User: The target is a monocarboxylate permease-like protein: MNSDHPDIDDTSSRLMASQTPTMDLTDHLKMVYAAYRHTSDIDAKGAFFSPSCYQICRPKPSFAAHDRETIVRYLHEYAPTNKEVASESKRKPKKSNFYTIRPLEDTEFEFGNDEQTTPAGFASAEEVKRKARAEGWVGMRVDLWDESLDDASDGKEDLLVKVQYWWRREEGIWIQIFHDIMYMGPRDGTEGINGEILV

The starting nanobody, numbered sequentially along its chain, is: QVQLQESGGGLVQAGGSLRLSCAASGITISDEVLAWYRQTPGKQRERIAIIFPDGQIYYVDSVKGRFTISRDDAKNTMYLQMNSLIPEDTAVYYCNLAFAISSDIFEFWGRGTQVTVSS

Backbone model:
């Protein structure tokens, strides 16, 4: 007894099924993070955030956010214009930008303190932790740094950023739900120790 | 749009002092990564002072103890106080602002101000 539907061309279904990861979650989140990092269009970057994505920034509490719209607005406000980018790229010292990404250790399941989390709309850091457990958030540690390509600098004063990115599952995909920008400071010798150095 | 404008450069005798200013517009500088660079002809631009959001400050050895980076958040302005100037401090001085948000590091530069130290 044949179905009265001809076999639907499975190309779309197979493409969607082939986009379901067969790799473990860690490898999947590394791939998704890389796609996010290499998306240069700011509005397209926003598609990687949950509509409810939160952000805290421990060194700069004014970067806190409680939704995607606010994070995207920050990116637009701070991105250089095309004119400034062209002019400044001709004058900049040569630098390369690197990152590492790894799973969290158990002791790294924390969200700072109340002063750091209340600007994002939480009553306490413990409230964030309870929400993260209840919703099954998965975190990855990302270190970002630049290096001068010139040998004249020892590079110790170059910028290092330490971030924990958190994903949760929404409608069948892993999507960013919480950004914890923990450190913006000099390179401290911890960069590059915790995994493959990527660009 | 973000703009940085240096001022306060000029000619000064050795042993003298200058204060450079970097006025920012289009961004609030509080808790940003801010730096001063300098460049002499024929050499690469050198970062000489940097202040991080947590208040950590670093100076290169050649200016340590003589130069002081600071900021005035109410005026949205960064400063470089330069004391005990020597002819080797002659350079174009640039202010720099860097910030990281999400996965990106952005930098902005001023146009520079000339400092000339005569013997």
């Amino acid at each position: 007894m044949n179905s009265d539907h001809p076999d639907i061309d499975d190309t779309s279904s197979r493409l969607m099924a082939s986009q379901t990861p067969t790799m473990d979650l860690t490898d999947h989140l590394k791939m998704v993070y890389a796609a996010y990092r290499h998306t240069s269009d700011i509005d397209a970057k926003g598609a990687f955030f949950s509509p409810s994505c939160y952000q805290i920034c421990r060194p700069k509490p004014s970067f806190a956010a409680h939704d995607r719209e606010t994070i995207v607005r920050y990116l637009h406000e701070y991105a250089p214009t095309n004119k400034e980018v062209a002019s400044e790229s001709k004058r900049k010292p040569k630098k390369s930008n690197f990152y590492t990404i790894r799973p969290l250790e158990d002791t790294e399941f924390e969200f700072g303190n109340d002063e750091q989390t209340t600007p994002a709309g939480f009553a306490s850091a413990e409230e964030v932790k309870r929400k993260a457990r209840a919703e099954g958030w998965v975190g990855m540690r990302v270190d970002l740094w630049d290096e001068s390509l010139d040998d004249a600098s020892d590079g110790k004063e170059d910028l290092l950023v330490k971030v924990q990115y958190w994903w949760r599952r929404e409608e069948g995909i892993w999507i960013q739900i919480f950004h914890d920008i923990m450190y913006m400071g000099p390179r401290d010798g911890t960069e590059g120790i915790n995994g493959e150095i990527l660009v | 749009q973000v703009q940085l404008q240096e001022s306060g450069g000029g000619l000064v005798q050795a042993g003298g002092s200058l204060r450079l200013s970097c006025a920012a517009s289009g961004i609030t500088i509080s808790d940003e990564v801010l730096a001063w660079y300098r460049q002499t002809p024929g050499k690469q631009r050198e970062r000489i002072a940097i202040i991080f959001p947590d208040g950590q400050i670093y100076y290169v050895d050649s200016v340590k103890g003589r130069f002081t980076i600071s900021r005035d958040d109410a005026k949205n302005t960064m400063y470089l106080q330069m004391n005990s100037l020597i002819p080797e401090d002659t350079a174009v001085y640039y202010c720099n602002l860097a910030f990281a948000i999400s996965s990106d590091i952005f930098e902005f530069w001023g146009r520079g101000t000339q400092v000339t130290v005569s013997s």

Model: All structures and changes in binding described here are predicted, not measured.

User: What happens in the first trial, with glycine in place of the binder's Asp31 and lysine in place of Glu32?

Model: The pair underperforms the start in silico. Both CDR1 acids originally touch target Lys60, Glu32 through a salt bridge. The variant has no reliable pose, so repulsion between the lysines is only an inference.

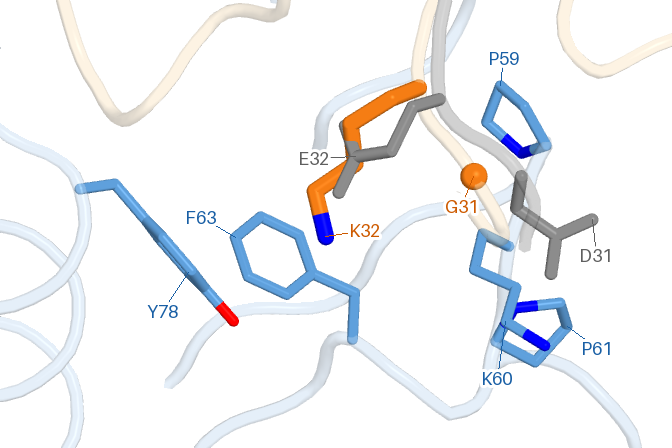
Glycine in place of Asp31 and lysine in place of Glu32 near target Lys60, with old side chains gray, new ones orange and target residues blue. In every panel, a dashed line is a polar contact in that particular model; a bond that most other predictions lack is treated as absent in the text.

User: What about methionine in place of Phe52, with phenylalanine in place of Ile101?

Model: This also underperforms in silico. Phe52 in CDR2 rests on target Leu159, Gly185 and Pro186, and Ile101 in CDR3 on target Phe63, Tyr74 and Leu75. Either hydrophobic fit could be disturbed, but the variant cannot be placed with confidence.

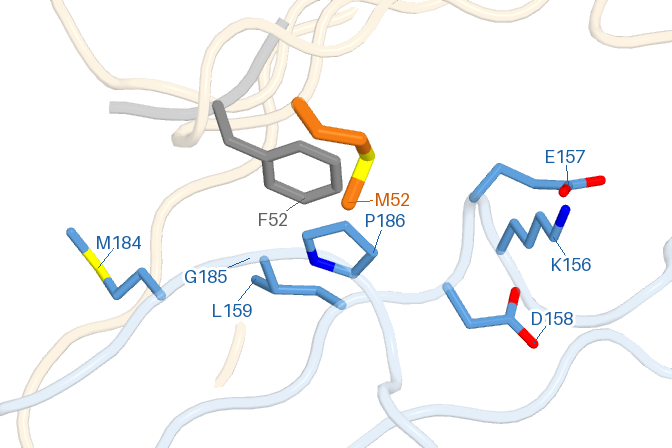
Methionine in place of Phe52 near target Leu159 and Pro186.

User: And valine in place of Phe52, with tryptophan in place of Ser102?

Model: It underperforms badly in silico. Ser102 in CDR3 hydrogen-bonds to target Tyr36 and, through its backbone, Tyr165. Tryptophan may crowd that site while valine leaves a gap at 52, though no dependable pose emerges to check either idea.

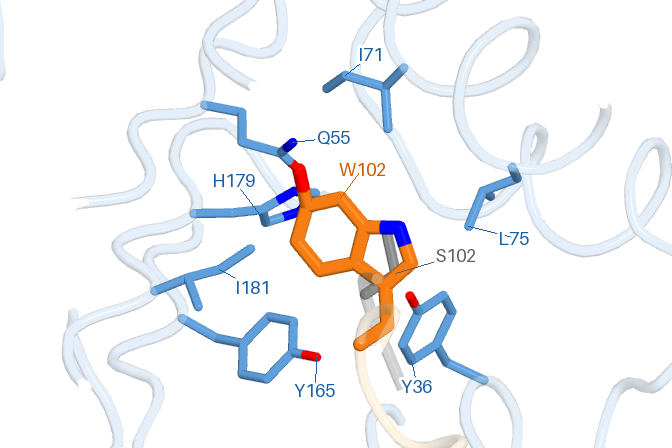
Tryptophan in place of Ser102 near target Tyr36 and Tyr165.

User: How does isoleucine in place of Tyr58 fare?

Model: It runs about level in silico and is not kept. The CDR2 tyrosine lies against target Glu157; isoleucine preserves that contact and reaches Pro186, suggesting the ring is dispensable.

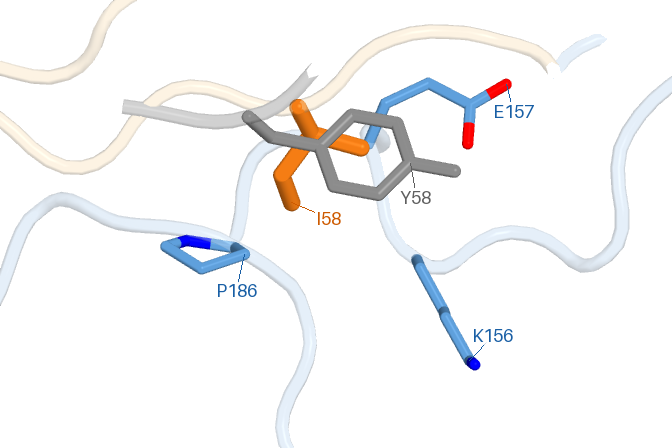
Isoleucine in place of Tyr58 near target Glu157 and Pro186.

User: What does methionine in place of Phe52 do alone?

Model: The swap underperforms in silico, leaving the pose uncertain. A flexible chain probably covers target Leu159, Gly185 and Pro186 less well than a flat ring.

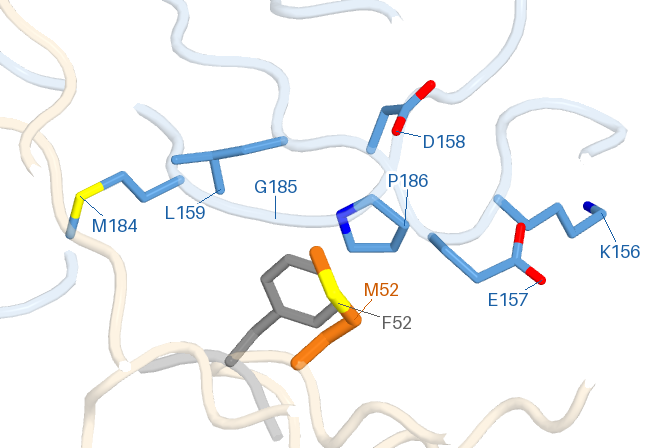
Methionine in place of Phe52 beside target Leu159, Gly185 and Pro186.

User: And glycine in place of Ser102?

Model: This outperforms the start in silico and becomes the working design. Glycine gives up the hydrogen bonds to target Tyr36 and Tyr165 and only grazes them, while binder Phe99 gains contact with target Met184. Extra room or backbone freedom may help CDR3 settle.

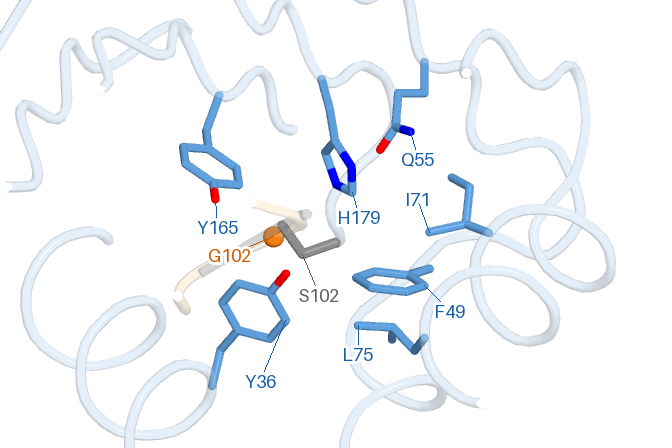
Glycine in place of Ser102 near target Tyr36 and Tyr165.

User: What comes of tyrosine in place of Phe52?

Model: In silico, it underperforms the working design by a wide margin. The ring still lies on target Leu159, Gly185 and Pro186, and hydrogen bonds form to the backbone of target Lys156, Glu157 and Asp158. These contacts do not explain the loss; stripping water from the hydroxyl may cost more than the bonds repay.

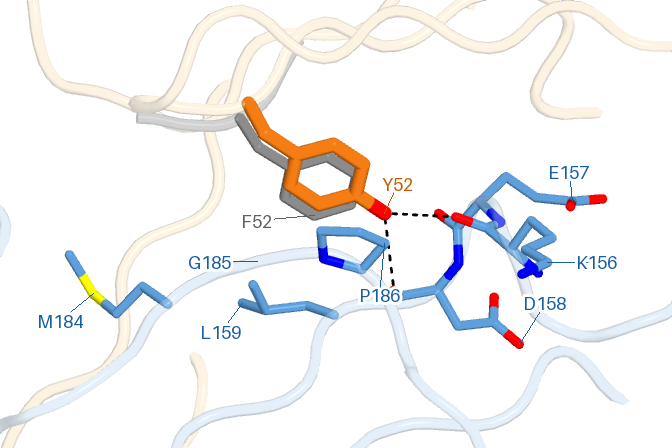
Tyrosine in place of Phe52 near target Lys156, Glu157 and Asp158.

User: How about tyrosine in place of Val33 and methionine in place of Ile105?

Model: Together they underperform in silico. Valine only brushes target Leu159, whereas tyrosine presses against it and bonds to the target's Glu157 backbone. Methionine extends position 105's reach from target Leu159 to Leu144, Trp145 and Asp146. However, the binder shifts and its Phe99 leaves target Lys60 and Phe63, so the added bulk may unseat it.

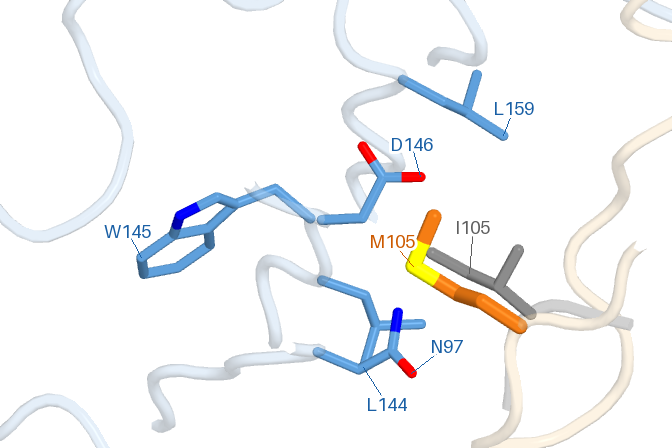
Methionine in place of Ile105 near target Leu144, Trp145 and Leu159.

User: And phenylalanine in place of Tyr58, with lysine in place of Asp104?

Model: The pair outperforms in silico, and both swaps join the working design. Phe58 keeps tyrosine's contacts with target Glu157 and Pro186. In CDR3, position 104 trades a salt bridge with target Lys45 for packing against Arg37, and the binder's framework gains contacts with target Arg91 and Pro93. Neither swap can be credited alone.

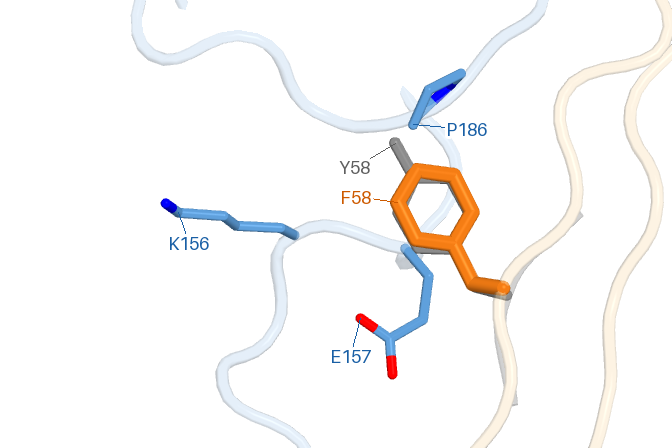
Phenylalanine in place of Tyr58 near target Glu157 and Pro186.

User: What does aspartate in place of Ser103 do?

Model: It underperforms heavily in silico. This CDR3 serine nestles against target Tyr33, Tyr36 and Arg37 and hydrogen-bonds to Lys45. Aspartate makes a salt bridge to that lysine but loses target Tyr33. Burying a charge among these rings may outweigh the pairing.

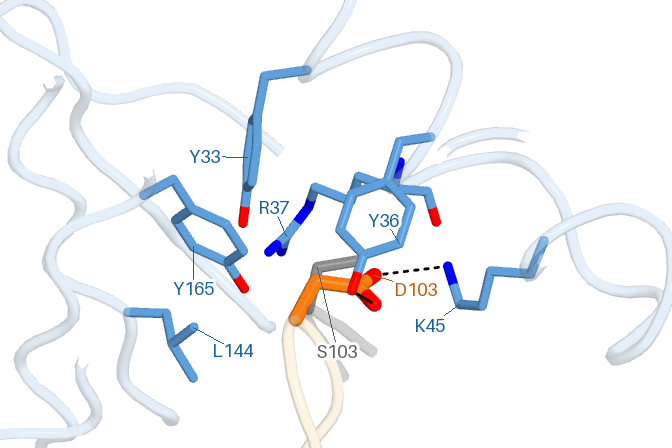
Aspartate in place of Ser103 near target Tyr36, Arg37 and Lys45.

User: And threonine in place of Phe52?

Model: Threonine greatly underperforms in silico, with no trustworthy pose. Its short, polar side chain probably cannot span the target surface from Leu159 to Pro186 as the ring does.

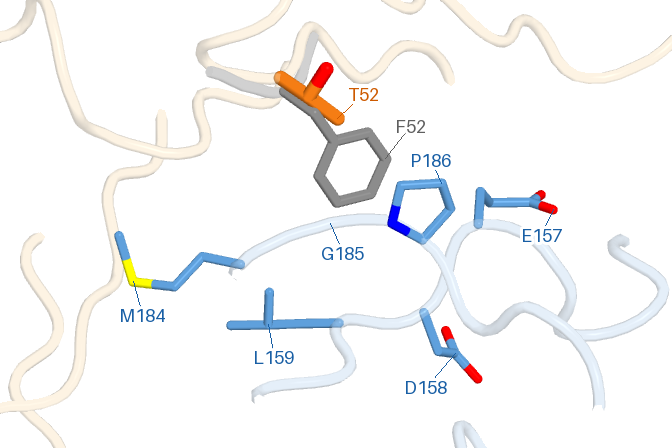
Threonine in place of Phe52, overlaid on the earlier pose near target Leu159 and Pro186.

User: What if serine returns in place of Gly102?

Model: The reversal underperforms in silico. Serine keeps glycine's backbone hydrogen bond to target Lys45 and touches Leu75, but binder Lys104 loses target Arg37. Even a small side chain seems to disturb the loop's seating.

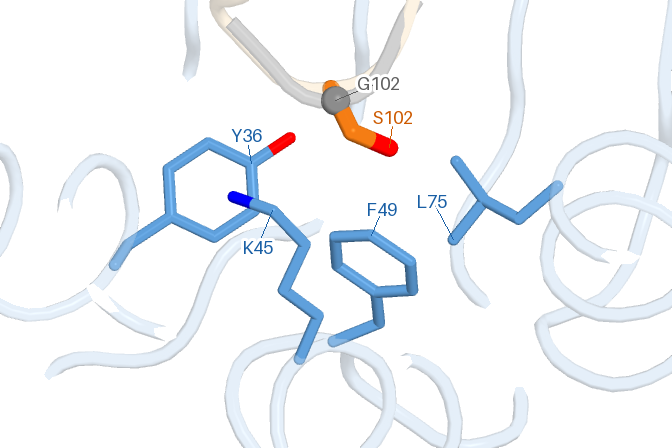
Serine in place of Gly102 near target Lys45 and Leu75.

User: How about tyrosine in place of Phe52, with serine in place of Lys104?

Model: This combination underperforms sharply in silico. Tyrosine again bonds to the target backbone but loses target Leu159, while serine gives up target Arg37 and finds no lasting partner. Tyrosine alone already brings a large predicted loss, so serine's share is unclear.

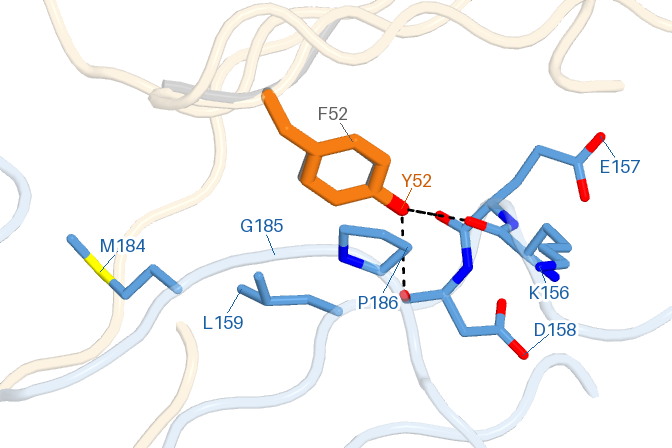
Tyrosine in place of Phe52 near target Glu157 and Leu159.

User: And isoleucine in place of Ala100?

Model: It roughly matches the working design in silico, so alanine stays. This CDR3 position expands from target Val161 to Leu144 and Ile181 as well. The gain may be offset as binder Phe99 loses target Lys60 and Met184, and binder Ser103 its bond to target Lys45.

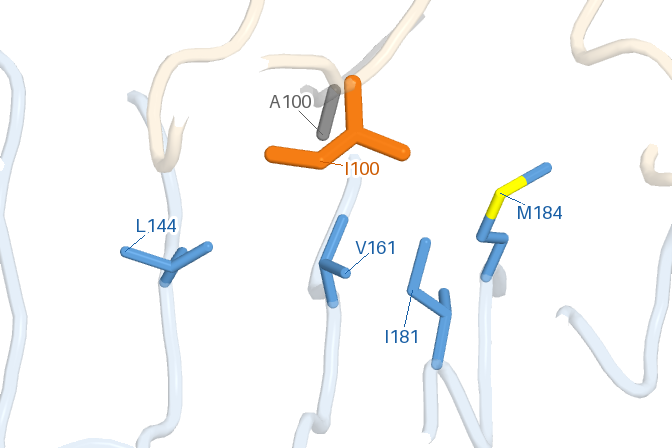
Isoleucine in place of Ala100 near target Leu144, Val161 and Ile181.

User: What about arginine in place of Phe52?

Model: In silico it underperforms severely, and no clear pose emerges. A flexible, charged side chain is presumably a poor substitute for the ring on the target's largely nonpolar Leu159, Gly185 and Pro186 patch.

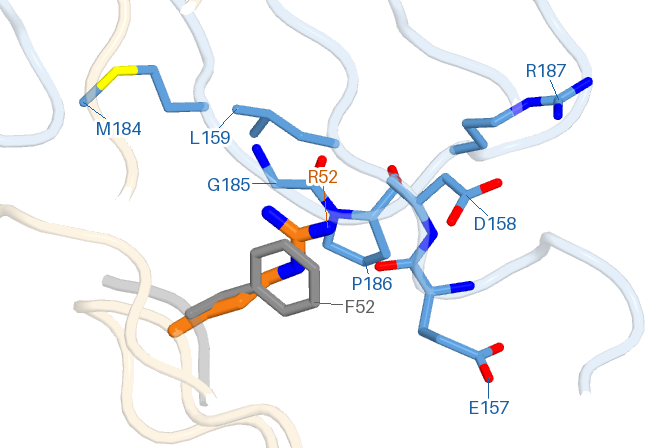
Arginine in place of Phe52, overlaid on the earlier pose near target Leu159 and Pro186.

User: And glycine in place of Asp31 alone?

Model: It outperforms in silico and enters the working design. Aspartate leans on target Lys60, whereas glycine only skims it. Binder Thr28 now hydrogen-bonds to that lysine, and binder Glu32 and Ile101 meet target Tyr78, suggesting that neighbors settle closer. This hints that lysine at 32 causes the first trial's loss, although the background differs.

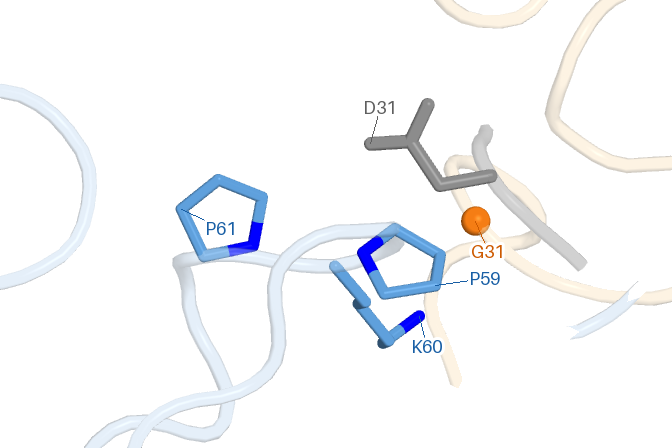
Glycine in place of Asp31 near target Pro59 and Lys60.

User: What of tyrosine in place of Phe52 together with aspartate in place of Ser103?

Model: They underperform by a large margin in silico, as each does separately. Tyrosine adds a bond to the target's Glu157 backbone, and aspartate again pairs with target Lys45 while losing Tyr33. The new polar contacts apparently do not repay their burial.

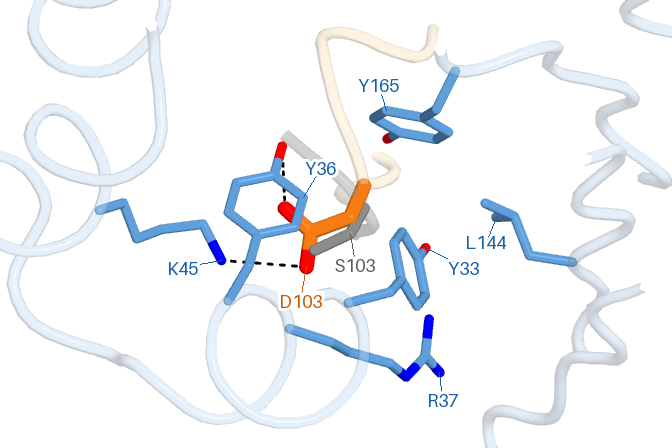
Aspartate in place of Ser103 near target Tyr33 and Lys45.

User: Which design is best overall?

Model: The one carrying Gly31, Phe58, Gly102 and Lys104 far outperforms the start in silico, with a confidently predicted interface: QVQLQESGGGLVQAGGSLRLSCAASGITISGEVLAWYRQTPGKQRERIAIIFPDGQIFYVDSVKGRFTISRDDAKNTMYLQMNSLIPEDTAVYYCNLAFAIGSKIFEFWGRGTQVTVSS

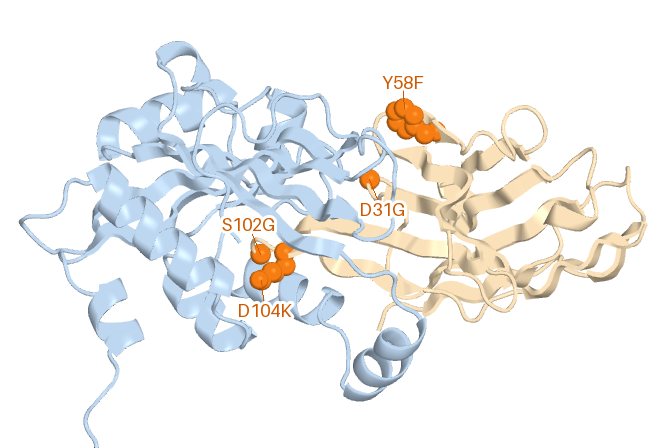
The final complex, with the target pale blue, the binder pale orange and side chains that differ from the start as orange spheres.

User: What does this target want from a binder?

Model: The predictions favor phenylalanine at binder position 52, over target Leu159, Gly185 and Pro186. They favor glycine at 31 and 102, and a small, neutral serine at 103 beside target Tyr36 and Lys45. Binder Phe58 and Lys104 are favored as a pair, and positions 58 and 100 tolerate isoleucine.

The modelled interface also rests on the binder's hydrophobic Phe99 and Ile101 against target Phe63 and Tyr78, its Ile105 against target Leu159, and its Glu32 paired with target Lys60, though none is tested alone.

The predictions disfavor every replacement tried at 52, aspartate at 103, added bulk at 33 and 105 together, and probably lysine at 32. Here, fit appears to count for more than extra hydrogen bonds or salt bridges.